The starting design was a 63-residue minibinder of two helices, which lay against a mostly helical patch of the short form salivary protein D7R5 from Anopheles gambiae.

Target sequence: VSDCVRHVSESARNTVCDVRQYRVTKGVEADRYVQCFMTALGFADESGSIQRSNVLTALDAVETHDGVYTDAVDVCLSKAKKLPGTERSGSFFSCMLRTESAQNFRDAVELQELRVASKWPEGERFDRSKVQLMMRELNSQLRC

Starting design: PTREEVEAFVYWVRHQLRQHALRFRLAIEDGSEAELEETERDFPAFLVEARRRARQLVRQARQ

Backbone model:
């Protein structure tokens, strides 16, 4: 994830911080960053196909499975599939932030980033305050 | 019909309604007549299928 900034020009560096602050962000550089970011989390593959089961697994880790976020995921998947592969991750990411499951999605993304970076102990339960504290450090390293 | 079959039907209906509501909201927020029309087209199809499934369960209960 940390190397995904290579897809964004220095003049558009604010795009990285906007995405990391979950601001709905449009543009080719935002799409490139989000595609790299989502792929590194295992939520997308290299072709831009969104990995439904991996996204749901990450959402399950931050909330009990009751199906509410499943509906958001399926609607956002349907919207993203209408777009070219390079735009799908950006579309899906932005769509999820516009649903009632936005907070669950932010939590899932942050926990997953810590897990793939080996910064979250295996088996430890989700704790939003702890995740947010650790995310502030990662964001600071990216000058966000 | 079994309790599980009835619960599965109710679960499916609930999720379909949530998805349609979200699709309407997103279409409105985007100002997209195309997405609104697509959502409007899909809703009657959901009702037809819901009726078909519900009637099958009602018939099973009457046997």
């Amino acid at each position: 994830v940390s190397d995904c900034v290579r897809h964004v020009s220095e003049s558009a560096r604010n795009t990285v911080c906007d995405v990391r602050q979950y601001r709905v962000t449009k543009g080719v550089e935002a799409d490139r960053y989000v595609q790299c970011f989502m792929t590194a989390l295992g939520f997308a593959d290299e072709s831009g196909s969104i990995q439904r089961s991996n996204v749901l697994t990450a959402l399950d880790a931050v909330e009990t499975h009751d199906g509410v976020y499943t509906d958001a995921v399926d609607v956002c998947l349907s919207k993203a599939k209408k777009l070219p592969g390079t735009e799908r991750s950006g579309s899906f990411f932005s769509c999820m932030l516009r649903t009632e499951s936005a907070q669950n999605f932010r939590d899932a993304v942050e926990l997953q980033e810590l897990r793939v970076a080996s910064k979250w102990p295996e088996g430890e339960r989700f704790d939003r305050s702890k995740v947010q504290l650790m995310m502030r450090e990662l964001n600071s390293q990216l000058r966000c | 019909p079994t309790r599980e079959e009835v619960e599965a039907f109710v679960y499916w209906v609930r999720h379909q309604l949530r998805q349609h509501a979200l699709r309407f909201r997103l279409a409105i927020e985007d100002g997209s007549e195309a997405e609104l029309e697509e959502t409007e087209r899909d809703f009657p199809a959901f009702l037809v299928e819901a009726r078909r499934r519900a009637r099958q369960l009602v018939r099973q209960a009457r046997q």

All structures and effects on binding described here were computed rather than measured.

Helix 1 supplied most of the interface. The binder's His15, Arg18 and Gln19 gathered around the target's Asp71, while its Gln19, Leu22 and Arg23 rested against the target's Val75. Farther along, binder residues Arg25, Leu26, Glu29 and Asp30 met the target's Arg98. From helix 2, Glu35 and Glu38 formed salt bridges with the target's Lys79 and Lys82, respectively. Every mutation below was made in the binder.

## Mutant 1: Leu17→Gly + Arg18→Gly

Introducing Leu17→Gly + Arg18→Gly into helix 1 was expected to reduce affinity relative to the starting design. Leu17 had no stable contact with the target, but Arg18 had lain against the target's Val68 and Asp71, and Gly18 only grazed the latter. The binder's Gln19 also lost its hydrogen bond to Asp71, although His15 gained contact with the target's Thr70. Both the lost packing and the tendency of glycines to loosen a helix may have contributed. The starting design remained the working design.

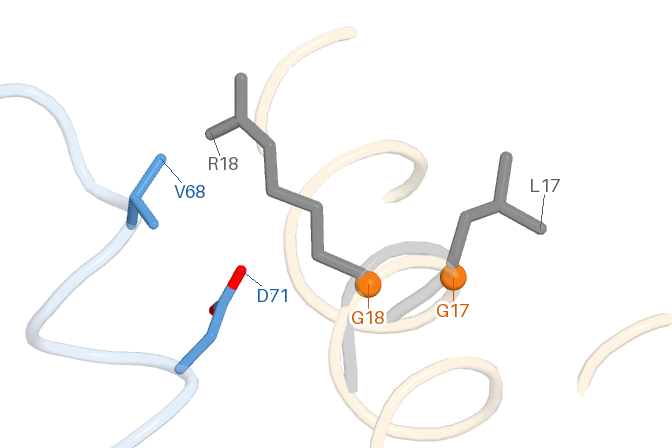
Leu17→Gly + Arg18→Gly near target Val68 and Asp71, with old side chains in gray, new ones in orange and target residues in blue. Throughout, dashed lines are the polar contacts of just the one model drawn; only those that persist from model to model count as bonds in the text.

## Mutant 2: His15→Arg

His15→Arg left predicted affinity essentially unchanged and was not kept. In helix 1, the histidine had touched and hydrogen-bonded to the target's Asp71 and the backbone of its Gly67. Arginine instead formed salt bridges with target Asp71 and Asp74 and leaned on Thr70. However, it also approached the target's positively charged Arg52, and the binder's Arg18 stopped packing against Asp71. These gains and costs plausibly cancelled.

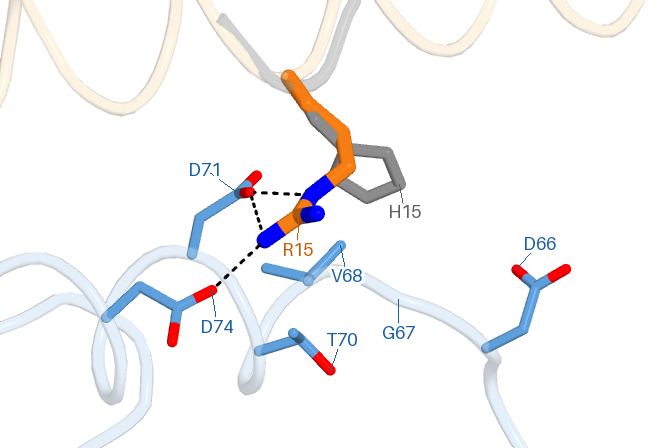
His15→Arg with target Asp66, Gly67, Val68, Thr70, Asp71 and Asp74.

## Mutant 3: Pro44→Gly

In helix 2, Pro44→Gly was expected to enhance affinity, and this mutant became the working design. Neither residue made a lasting contact with the target, so contacts did not explain the gain. Proline lacks the amide hydrogen used in helical hydrogen bonding, and its removal may have let the helix settle more favorably.

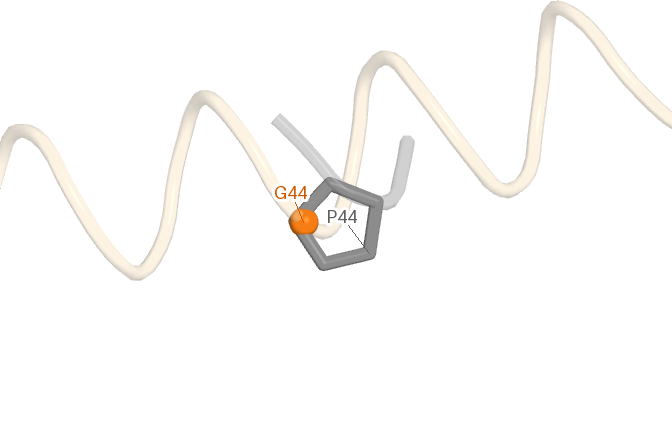
Pro44→Gly, with no target residue near enough to be drawn.

## Mutant 4: Arg25→Asp + Glu29→Tyr

A large reduction in affinity was predicted for Arg25→Asp + Glu29→Tyr, and the pair was discarded. Both helix 1 residues had engaged the target's Arg98, Arg25 by a hydrogen bond to its backbone and Glu29 by a salt bridge. Asp25 made no persistent contact, while Tyr29 lay against Arg98 without offering a countercharge. A new salt bridge from binder Arg18 to target Glu100, and packing of binder Leu26 against target Cys95, evidently did not compensate. This mutant alone could not apportion the loss.

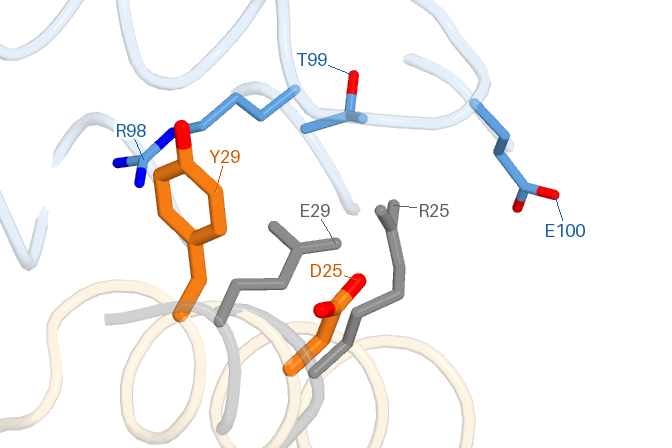
Arg25→Asp + Glu29→Tyr beside target Arg98, Thr99 and Glu100.

## Mutant 5: His15→Thr

His15→Thr was expected to reduce affinity and was set aside. In the working design, histidine both packed against the target's Asp71 and hydrogen-bonded to it, whereas threonine only brushed it. Threonine has a hydroxyl, but its β-branched side chain has few comfortable orientations in a helix, which may have prevented a replacement bond.

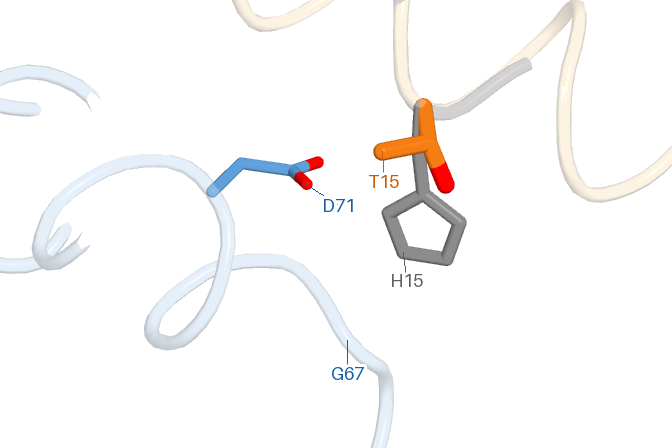
His15→Thr near target Gly67 and Asp71.

## Mutant 6: Gln19→His + Leu26→Gln

Predicted affinity fell sharply with Gln19→His + Leu26→Gln, so neither mutation was retained. Along helix 1, Gln19 had hydrogen-bonded to the target's Asp71 and touched its Val75, while Leu26 had rested on its Arg98. The mutant could not be placed reliably on the target, leaving its contacts unknown. Histidine may have fitted poorly, or polar glutamine may have been a poor substitute for leucine's hydrocarbon surface.

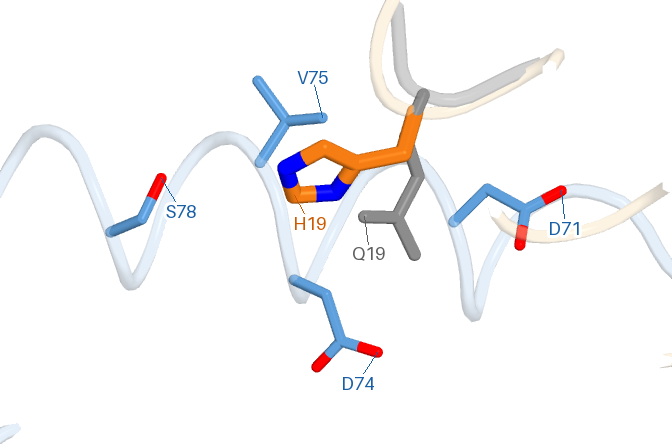
Gln19→His with target Asp71, Asp74, Val75 and Ser78.

## Mutant 7: Leu26→Asp

On its own, Leu26→Asp was expected to reduce affinity greatly, and it was rejected. Leucine had packed against the target's Arg98, but with aspartate no dependable bound arrangement emerged. An acid beside an arginine can look attractive, yet arginine also has a hydrocarbon stem, and the target's Val75 and Cys95 lay nearby. The site probably called for a nonpolar side chain.

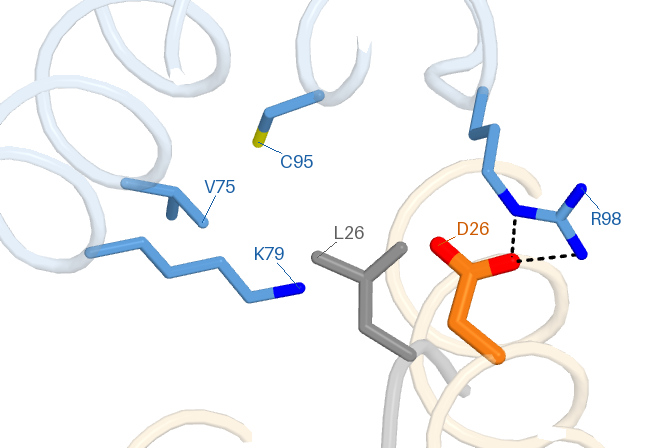
Leu26→Asp among target Val75, Lys79, Cys95 and Arg98.

## Mutant 8: Arg25→Asp

Tested alone, Arg25→Asp reduced predicted affinity and was again left out. The hydrogen bond to the backbone of the target's Arg98 disappeared, with no stable contact in its place. That bond need not have been the cause, since aspartate also brought negative charge near the target's Glu100 and is a poor helix former. The loss was smaller than in mutant 4, suggesting that Glu29→Tyr had added to the damage there.

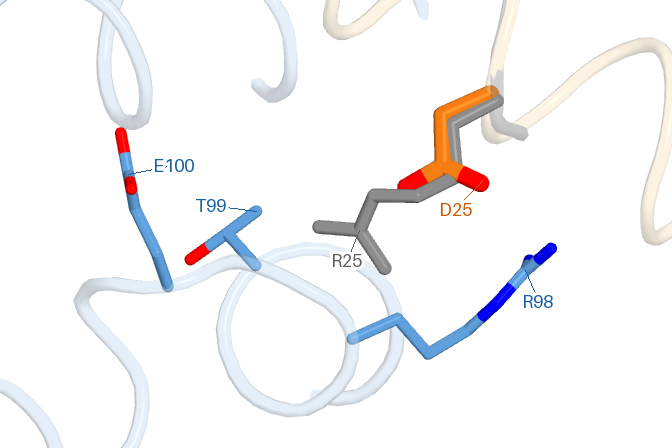
Arg25→Asp beside target Arg98, Thr99 and Glu100.

## Mutant 9: His15→Ser

His15→Ser was expected to enhance affinity, and it joined Gly44 in the working design. Serine gave up histidine's packing against the target's Asp71 but preserved the hydrogen bond. Being unbranched, it may have aimed its hydroxyl more freely than threonine could. Histidine, arginine and serine all kept a polar link to Asp71, and only threonine, which lacked one, fared worse. The contacts did not reveal why serine surpassed histidine.

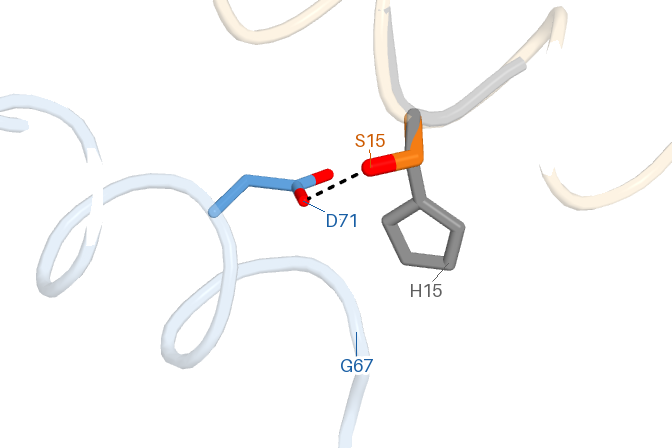
His15→Ser near target Gly67 and Asp71.

## Mutant 10: Tyr11→Ser

No appreciable change in affinity was predicted for Tyr11→Ser, so tyrosine stayed. This helix 1 residue had only skimmed the target's Gly67, and serine had no regular partner on the target. Elsewhere, the binder's Leu26 gained a backbone hydrogen bond to target Arg98, without evident net benefit. Position 11 appeared peripheral to the interface.

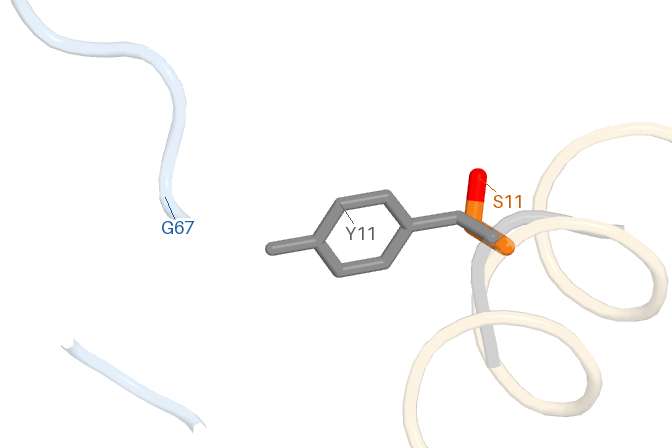
Tyr11→Ser next to target Gly67.

## Mutant 11: Leu26→Phe + Phe43→Tyr

Together, Leu26→Phe + Phe43→Tyr were expected to enhance affinity slightly, and both entered the working design. Where leucine had rested on the target's Arg98, the larger phenylalanine ring also reached its Val75 and Cys95, although the binder's Leu22 lost contact with target Ala72. Position 43, in helix 2, had no sustained target contact before or after. Broader nonpolar packing at position 26 was a reasonable explanation, consistent with the aspartate result, but neither mutation was tested separately.

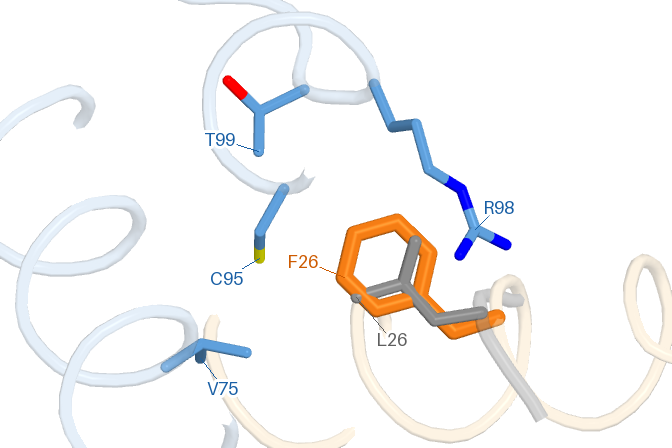
Leu26→Phe among target Val75, Cys95, Arg98 and Thr99.

## Mutant 12: Gly44→Pro + Arg62→Ala

With Gly44→Pro + Arg62→Ala, affinity was expected to fall, and the working design stood. Neither helix 2 position engaged the target consistently in either form, so the contacts offered no explanation. A penalty for restoring proline would agree with mutant 3, although a contribution from Arg62→Ala could not be excluded.

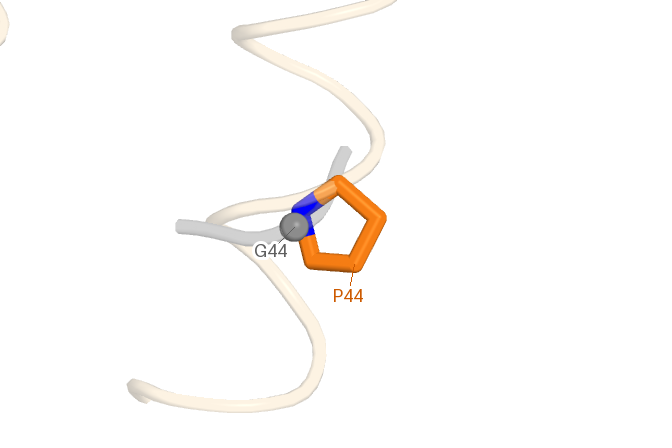
Gly44→Pro, with no target residue close enough to appear.

## Mutant 13: Gln19→Lys

Gln19→Lys was predicted to be roughly neutral for affinity and was not adopted. Lysine maintained the packing against the target's Asp71 and Val75 but lost glutamine's hydrogen bond to Asp71. Either the packing mattered more than the bond, or a positive charge near this acidic patch made up the difference.

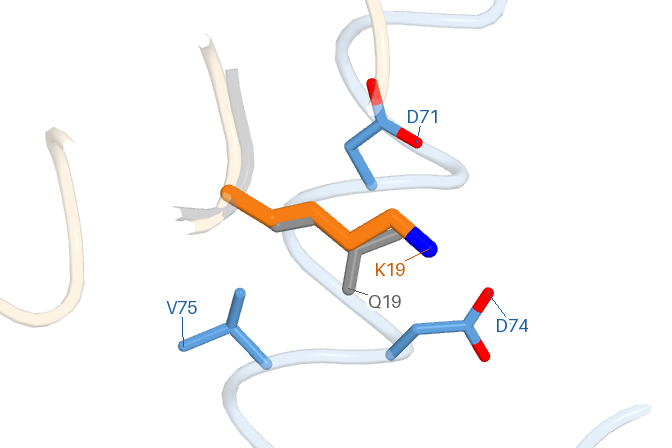
Gln19→Lys with target Asp71, Asp74 and Val75.

## Mutant 14: Arg18→Asp + Arg23→Asp

The double charge reversal Arg18→Asp + Arg23→Asp was expected to reduce affinity severely and was dropped. In the working design, Arg18 lay against the target's Val68 and Asp71 and formed a salt bridge with the latter, while Arg23 touched the target's Val75. The mutant's position on the target could not be modelled with confidence. The short aspartates in helix 1 probably sacrificed packing and repelled the acidic surface around Asp71, but their individual effects were unresolved.

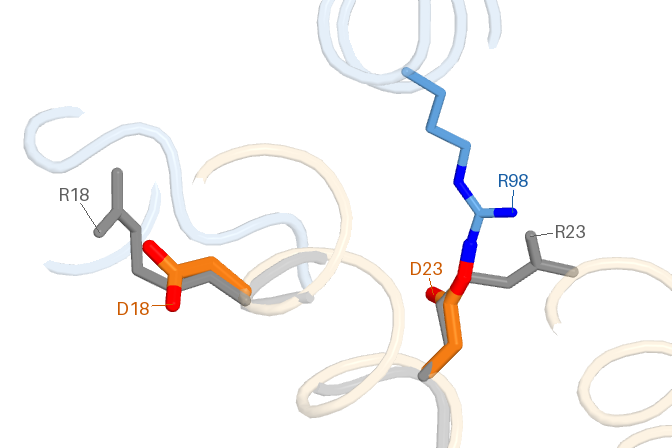
Arg18→Asp + Arg23→Asp with target Arg98, the old binder superimposed on the new pose.

## Mutant 15: Arg25→Thr

Arg25→Thr made little difference to expected affinity, and arginine was retained. Like aspartate, threonine lost the hydrogen bond to the backbone of the target's Arg98 and formed no lasting contact. The bond therefore seemed dispensable, at least in this working design, and the earlier penalty more likely arose from aspartate itself, perhaps from its charge.

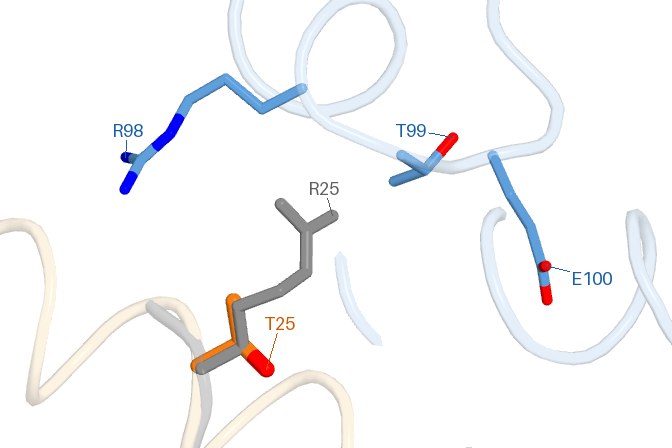
Arg25→Thr beside target Arg98, Thr99 and Glu100.

## The final design and the target's preferences

The best design overall was mutant 11, which carried His15→Ser + Leu26→Phe + Phe43→Tyr + Pro44→Gly. Its interface was modelled with confidence, and its predicted affinity was far higher than that of the starting design.

Final design: PTREEVEAFVYWVRSQLRQHALRFRFAIEDGSEAELEETERDYGAFLVEARRRARQLVRQARQ

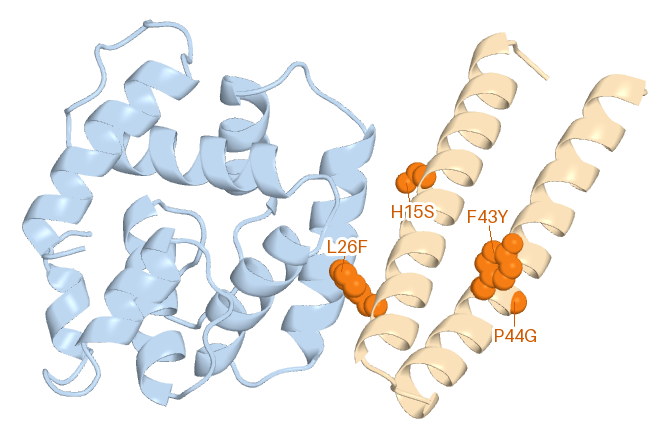
The whole final complex, with the target in pale blue, the binder in pale orange and the side chains that differ from the start as orange spheres.

The predictions favored a binder helix that matched successive regions of the target. Around the target's acidic Asp71, they favored a small hydrogen-bond donor, serine, at binder position 15 and a long side chain, glutamine or lysine, at 19. They also supported keeping the positively charged Arg18, although it was only changed in pairs. Over the target's Val75, Cys95 and Arg98, they favored a bulky nonpolar residue, leucine or phenylalanine, at binder position 26, with Leu22 and Arg23 providing neighboring packing. Facing the target's basic Arg98, Lys79 and Lys82, the final binder kept the acidic Glu29, Asp30, Glu35 and Glu38, of which only Glu29 was probed, and never alone.

Binder positions 11 and 25 tolerated smaller, neutral side chains. The predictions argued against threonine at 15, aspartate at 25 or 26, and proline at 44, even though that position lay outside the interface. They also disfavored the paired substitutions that put glycines at 17 and 18, aspartates at 18 and 23, or histidine at 19 with glutamine at 26.